# Side chains at the interface of a minibinder and a WapI family protein

The target, a WapI family immunity protein from Hymenobacteraceae: MKVQNELKNRTIEVIVAESIKEDYPSYRLEVGLDTEIIKGSFRKHIWISLGDLENFISSLNELDKTRKGQAEIQGMSPGEFTLYFRAIDNLGHLAVGINLLEEDRIANDYSYDIKVEFQVDPTILPSVISDLRKIIE

The starting binder, 82 residues long: SKKKSVRMRLIFWVHAVLEDYGVEDPETQKKILDFAKKVIDNGGKYSEDDLNEMIKDFSDDLKIMSRLLVKKLVELYKKLMQ

Structure prediction before any mutation:
Amino acid sequence: MKVQNELKNRTIEVIVAESIKEDYPSYRLEVGLDTEIIKGSFRKHIWISLGDLENFISSLNELDKTRKGQAEIQGMSPGEFTLYFRAIDNLGHLAVGINLLEEDRIANDYSYDIKVEFQVDPTILPSVISDLRKIIE
Amino acid sequence: SKKKSVRMRLIFWVHAVLEDYGVEDPETQKKILDFAKKVIDNGGKYSEDDLNEMIKDFSDDLKIMSRLLVKKLVELYKKLMQ
Repeated sequence: MKVQNELKNRTIEVIVAESIKEDYPSYRLEVGLDTEIIKGSFRKHIWISLGDLENFISSLNELDKTRKGQAEIQGMSPGEFTLYFRAIDNLGHLAVGINLLEEDRIANDYSYDIKVEFQVDPTILPSVISDLRKIIE
Repeated sequence: SKKKSVRMRLIFWVHAVLEDYGVEDPETQKKILDFAKKVIDNGGKYSEDDLNEMIKDFSDDLKIMSRLLVKKLVELYKKLMQ
């Protein structure tokens, strides 16, 4: 899955790195974020559950149908990853957003808190939904 | 179920902590993971005596890491089960 703004200078990319077929099916994703204001790119591995991915796809279908509300998925590690799409107005404009927290999980040594949101063409939603369904298949 | 989802999220979180701190010894990983599973399965509760027994032969640095891990695990459990 790859999502960009019109100028293609803001990109969120999601690649499946691993999958687990055990009694709680889960996927390890490589998540990439590129923006024009940061030299280089941010990349992080995160885990999502099948159940949360299915709920996200369902919410994206509703967002595509109604052009209202928000669809969101969180990573399994609490508070470390959120990806969402939201309607930003009543005119059909859509945003994608990502929240990434890279920190020392048990001590207070360091913390990087990254929040990026940008407008996208709402006509990308069918392809985003298709790409996410392929993760399950 | 919410309980199974919380359990799996916290187990994945424990694995992430072990990876970050470079805990590579499989027997040490198993001890910490087994203890964490007991804490989760007992409603976010543990005995200090049981914790001290688990870590008794750990290095000083690993003892400190293990105590912080268990403390944070309990905090996350309470937050997720609200």

The site on the target combined strand residues, including Ser26 and Trp47, with loops bearing Tyr24, Gly75 to Pro78, and Asp104 to Ile106. The binder met it mainly through helix 1, with additional contacts from helix 4. All structures and binding effects described here were computed, not measured.

Each candidate was built on the template, meaning the best design so far, and compared with it.

## Helix 4 and the target's loops

The first candidate carried L68F, at a binder leucine that packed against the target's Ile106. With this mutation, the predicted interaction was undermined. No reliable pose emerged, so the reason is uncertain, but a rigid aromatic ring may have fitted poorly in the leucine's space.

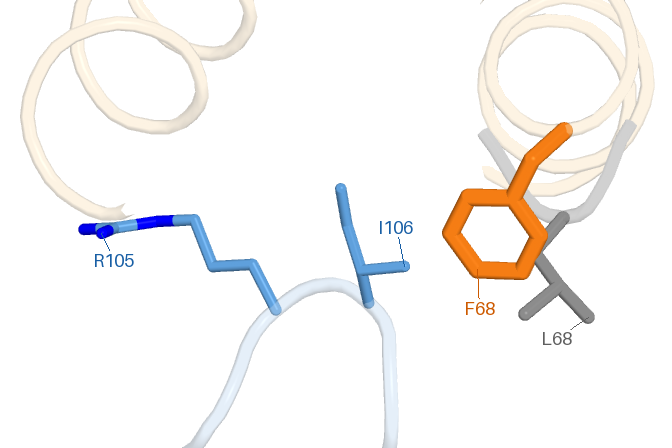
L68F beside the target's Arg105 and Ile106, with the old side chain in gray, the new one in orange and target residues in blue. These views use one predicted model apiece and draw its polar contacts as dashes; a bond that most other predictions lack is treated as absent in the text.

L80S replaced a leucine that rested on the target's Pro78. The computed verdict was that binding worsened. This complex could not be placed with confidence either. Small, polar serine may have removed hydrophobic support from the interface or from the binder's own fold.

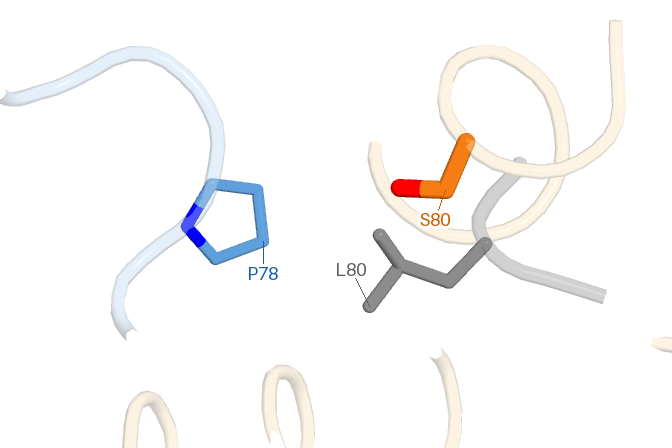
L80S near the target's Pro78.

## The face of helix 1

The binder's Met8 lay against the target's Tyr24, and M8D exchanged it for aspartate. Predicted binding showed a large loss relative to the template, with no dependable pose. A short, charged side chain is probably a poor substitute for a flexible, nonpolar one against an aromatic ring.

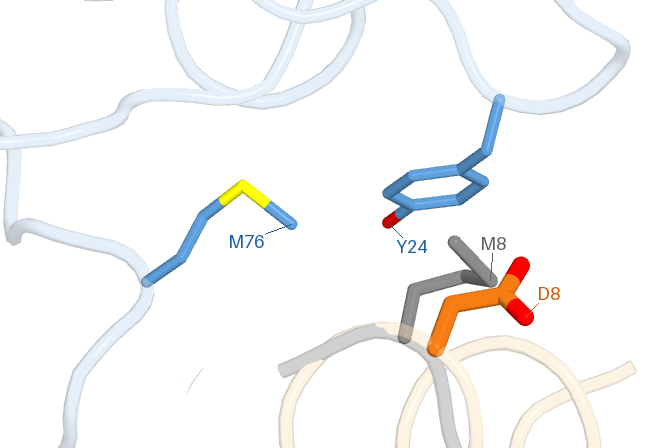
M8D, laid onto the earlier design's pose, with the target's Tyr24 and Met76.

A16L enlarged an alanine that touched the target's Arg105. The mutation was classed as neutral for predicted affinity, and the template stayed. Leucine still reached only Arg105, while the binder's Lys4 lost its contact with the target's Tyr24. The extra bulk apparently found no new partner.

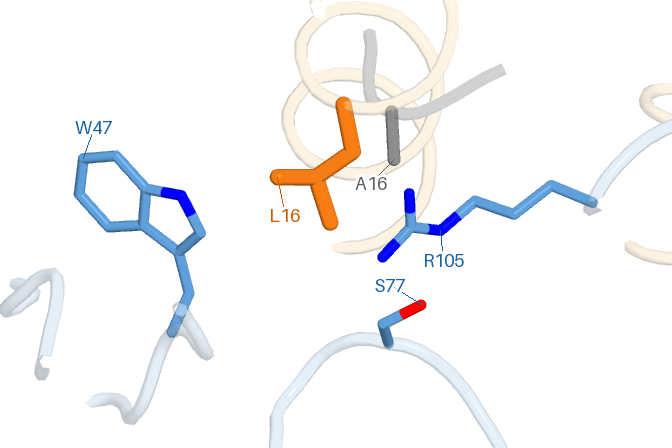
A16L among the target's Trp47, Ser77 and Arg105.

H15R changed a histidine that had no steady contact with the target. This candidate's predicted affinity rose above the template's, and it became the new template. Arg15 had no steady partner either, and the binder's Lys4 left the target's Tyr24, so the contacts did not explain the gain. Arginine's greater preference for helices is one possibility.

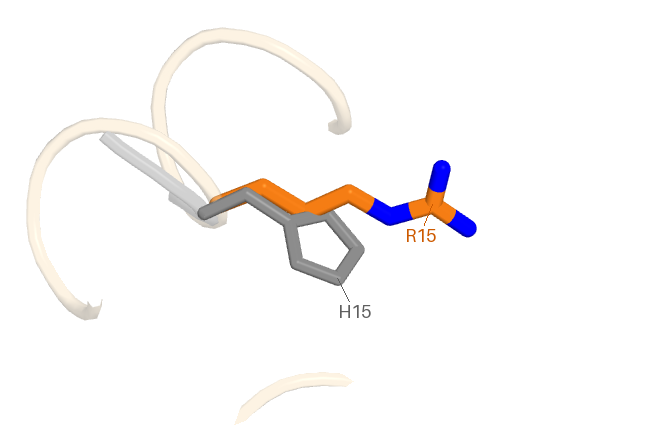
H15R, with no target residue close enough to be drawn.

W13T+Y21L replaced two aromatic residues. The binder's Trp13 had packed against the target's Pro78, Arg105 and Ile106, while its Tyr21 touched Ile106 and hydrogen-bonded to Asp104. Together, the mutations weakened the modelled interaction. Thr13 formed a hydrogen bond to the target's Ser77, and Leu21 met Ala107. Salt bridges appeared elsewhere, but the binder's Ala16 and Val17 came away from Arg105. Reduced packing over this loop was a plausible cost, though neither mutation could be blamed alone.

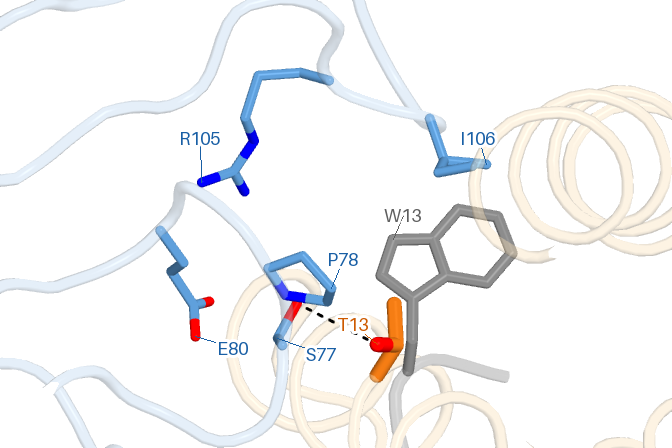
W13T with the target's Ser77, Pro78, Glu80, Arg105 and Ile106.

A16L was then tried on the template containing Arg15, where Ala16 still touched the target's Arg105. This time predicted binding improved, and the mutation was kept. Leu16 reached the target's Trp47 as well as Arg105. The binder's Lys4 regained Tyr24, while its Trp13 lost Pro78. Nonpolar contact with the tryptophan ring probably helped, and the two A16L results suggested that a mutation's value can depend on its neighbors.

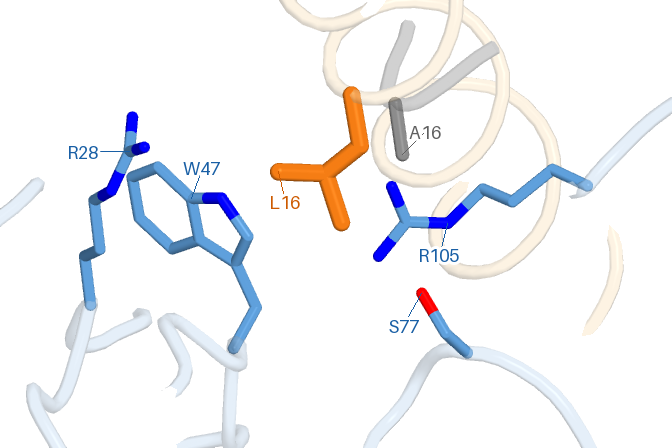
A16L with the target's Arg28, Trp47, Ser77 and Arg105.

L16G removed the side chain now lying against the target's Trp47 and Arg105. The result was a steep predicted loss against the template. Gly16 only grazed Arg105, and the return of the binder's Trp13 to Pro78 did not compensate. Glycine likely left a gap, and it also tends to destabilize helices.

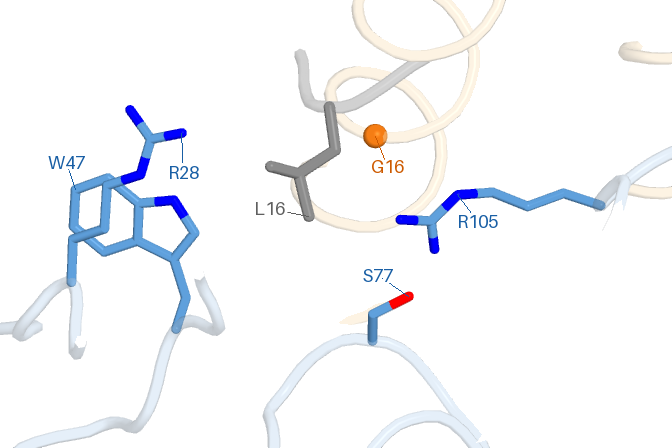
L16G with the target's Arg28, Trp47, Ser77 and Arg105.

## Around the target's Met76 and Ser26

The binder's Arg9 packed against the target's Met76 and hydrogen-bonded to its backbone. Its replacement, R9M, was predicted to be strongly affinity-reducing. No trustworthy pose was obtained. Methionine keeps much of arginine's reach but has neither its charge nor its hydrogen bond donors, suggesting that the polar tip mattered.

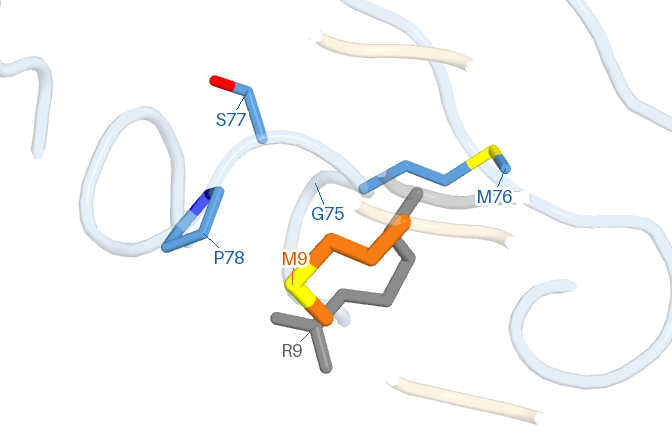
R9M beside the target's Gly75, Met76, Ser77 and Pro78.

F12H altered a phenylalanine that contacted the target's Ile20, Ser26, Trp47 and Met76. The candidate's computed affinity exceeded the template's, and His12 was carried forward. Histidine gave up Ile20 but kept Trp47 and Met76, and it hydrogen-bonded to Ser26. Nearby, the binder's Ser5 packed against Tyr24, Met8 reached Met76, and Arg9 formed a salt bridge with Asp52. A smaller ring with a polar edge seemed to suit this partly polar pocket.

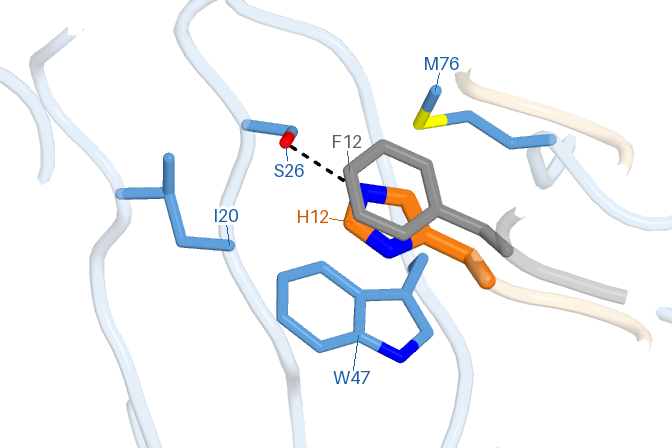
F12H among the target's Ile20, Ser26, Trp47 and Met76.

H12F+L76N changed that histidine, with its bond to the target's Ser26, along with the binder's Leu76, which had no steady target contact. The pair severely undermined the predicted interaction. Phe12 recovered its earlier packing without the hydrogen bond, the binder's Met8 lost the target's Met76, and Asn76 found no steady partner. Given the previous candidate, the reversion probably contributed. Asparagine might also have disturbed helix 4, but it was not tested alone.

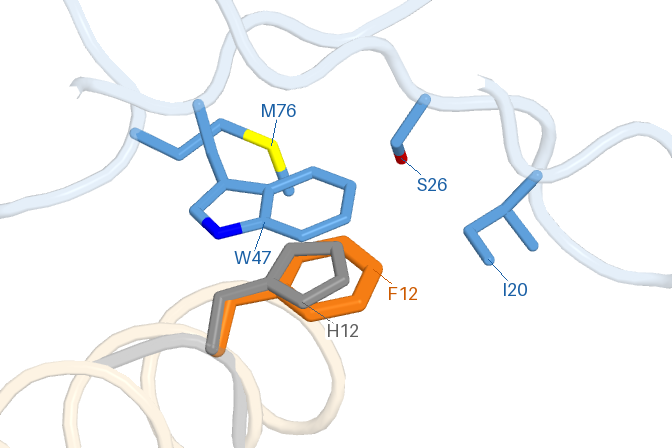
H12F among the target's Ile20, Ser26, Trp47 and Met76.

## Along helix 1, from the Tyr24 loop to the Arg105 loop

S5D+E19D placed aspartates at two binder positions. Ser5 had packed against and hydrogen-bonded to the target's Tyr24, and Glu19 had formed a salt bridge with Arg28. The modelled verdict was improved binding, and both mutations entered the template. Each aspartate kept its predecessor's contacts, while the binder's Leu16 additionally reached the target's His45. The helix may have seated more snugly, but the credit could not be divided between the mutations.

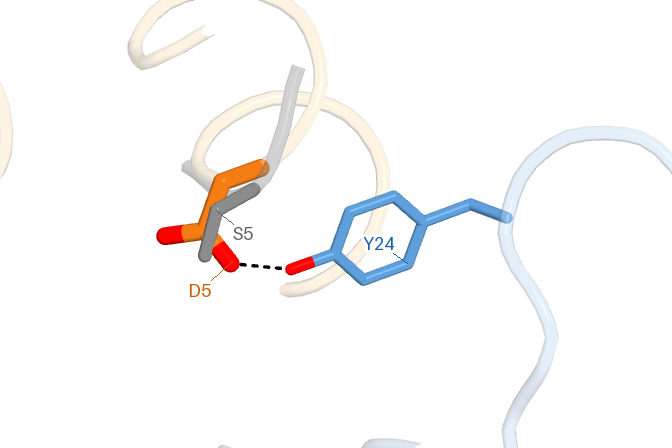
S5D next to the target's Tyr24.

V17E introduced a charge where valine had packed against the target's Arg105 and Ile106. Predicted binding fell far short of the template's. Glu17 made a salt bridge with Arg105 and a hydrogen bond to Ser77, but the pose shifted. The binder's Asp5 lost Tyr24, and its Arg9 lost the bond to the Met76 backbone. The new polar contacts apparently could not repay the lost packing and the displacement.

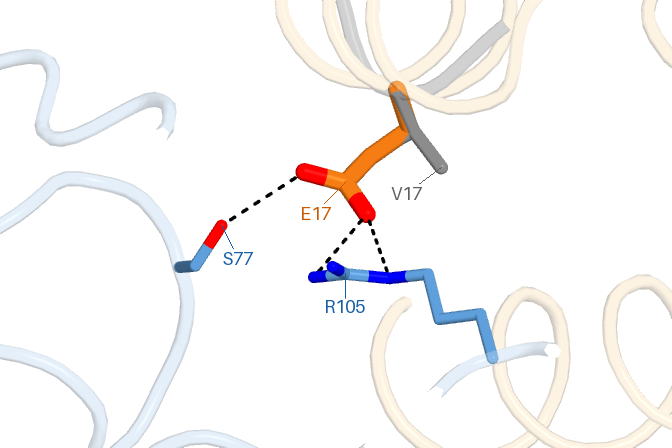
V17E with the target's Ser77 and Arg105, the old binder laid onto the new pose.

L16Y put a larger, aromatic residue where leucine touched the target's His45, Trp47 and Arg105. It was classed as sharply reducing predicted affinity. The model settled on no convincing pose, and tyrosine may simply have been too long and rigid for the space.

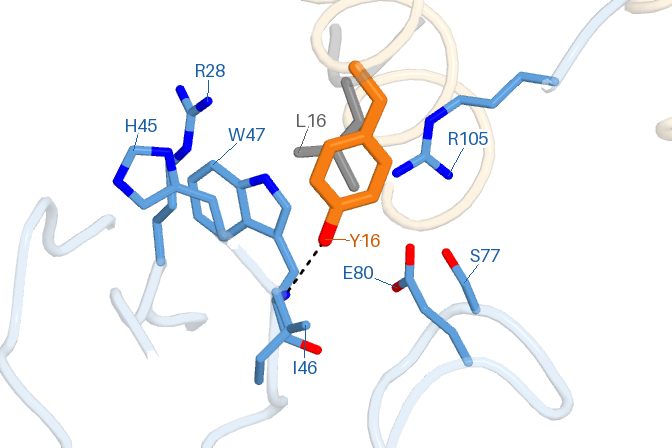
L16Y surrounded by target residues including Arg28, His45, Trp47 and Arg105.

L16A shortened the same leucine, which spanned the target's His45, Trp47 and Arg105, to the original alanine. Expected affinity sank far below the template's. Ala16 kept only Arg105. Because alanine favors helices, this result pointed to lost packing more clearly than glycine had. With smaller and larger residues both faring badly, leucine appeared to be about the right size for this template.

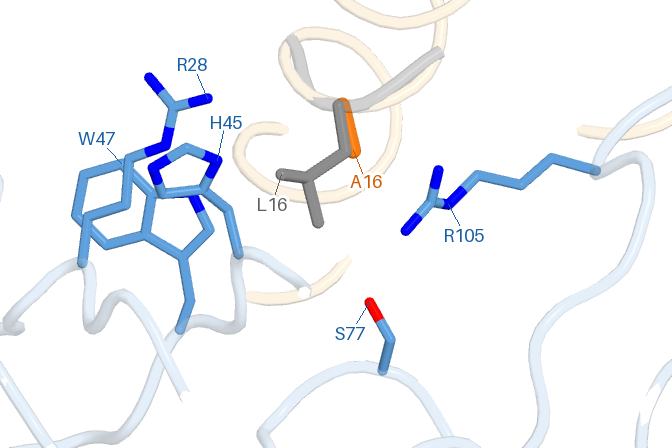
L16A with the target's Arg28, His45, Trp47, Ser77 and Arg105.

R15D reversed the charge of the binder's Arg15, which by now formed a salt bridge with the target's Glu18 while lying near the like-charged Arg28. The mutation greatly weakened the computed interaction. Asp15 had no steady target contact. Loss of the bridge, repulsion from Glu18 and aspartate's low helix preference could each have contributed.

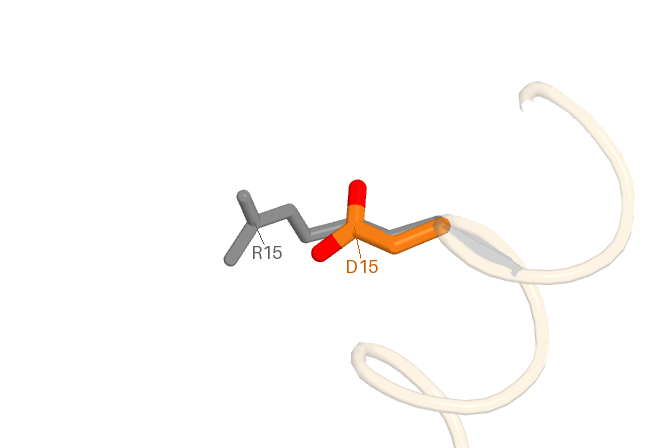
R15D, with the old binder laid onto the new pose and no target residue near enough to be drawn.

H12D replaced the histidine that bonded to the target's Ser26 and packed against Trp47 and Met76. Predicted binding worsened drastically, and no pose was assigned with confidence. Polarity alone was apparently insufficient here. Phenylalanine and histidine both offered a ring for packing, whereas aspartate would have pressed a charge against nonpolar neighbors.

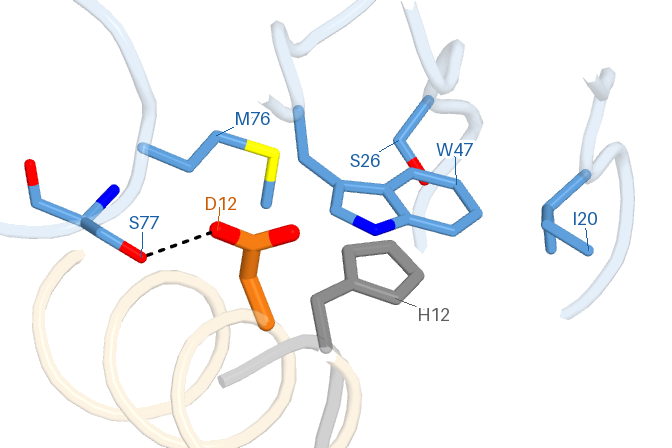
H12D with the target's Ile20, Ser26, Trp47, Met76 and Ser77.

Y21T removed the ring that touched the target's Ile106 and hydrogen-bonded to Asp104. The prediction was near parity with the template, which was retained. Thr21 only brushed Ile106. Meanwhile, the binder's His12 added packing against Ser26, and its Arg15 moved away from Arg28. Either the tyrosine contributed little or these adjustments offset its loss.

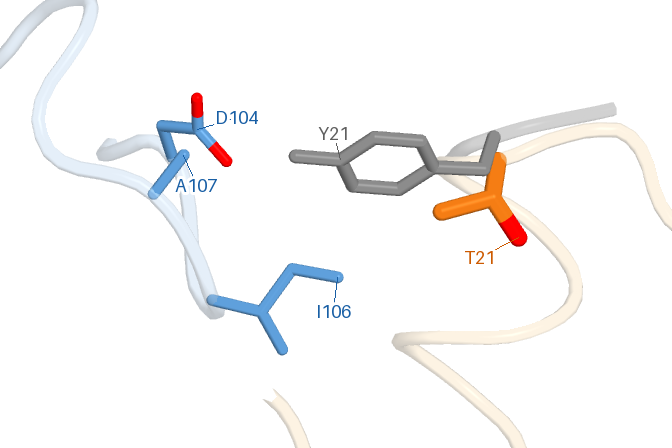
Y21T near the target's Asp104, Ile106 and Ala107.

## What the target asks of a binder

The best design combined S5D+F12H+H15R+A16L+E19D. It had a confidently modelled interface and was predicted to bind far better than the starting binder.

Its sequence: SKKKDVRMRLIHWVRLVLDDYGVEDPETQKKILDFAKKVIDNGGKYSEDDLNEMIKDFSDDLKIMSRLLVKKLVELYKKLMQ

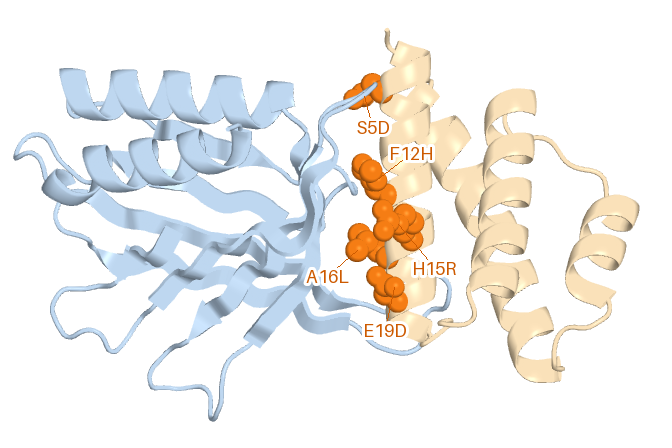
The whole final complex, with the target in pale blue, the binder in pale orange and side chains that differ from the start as orange spheres.

The predictions favor a binder whose helix 1 carries most of the interface. At its center, position 12 is best served by a ring that can hydrogen-bond to the target's Ser26 while packing against Trp47 and Met76. Position 16 favors a medium-sized aliphatic residue spanning His45, Trp47 and Arg105. Nonpolar side chains suit position 8, against Tyr24, and position 17, against Arg105 and Ile106.

Around this core, the predictions favor arginine at position 9, facing the target's Met76 backbone and Asp52, and at position 15, facing Glu18. Aspartates at positions 5 and 19, facing Tyr24 and Arg28, are supported only as a pair. The binder's Trp13 seems worth keeping, although it was never changed alone, while position 21 tolerates threonine. In helix 4, leucine is preferred to phenylalanine at position 68 and to serine at position 80.

The models argue against acidic residues at positions 8, 12, 15 and 17, against shrinking Leu16 or enlarging it to tyrosine, and against trading established packing for a salt bridge that displaces the helix.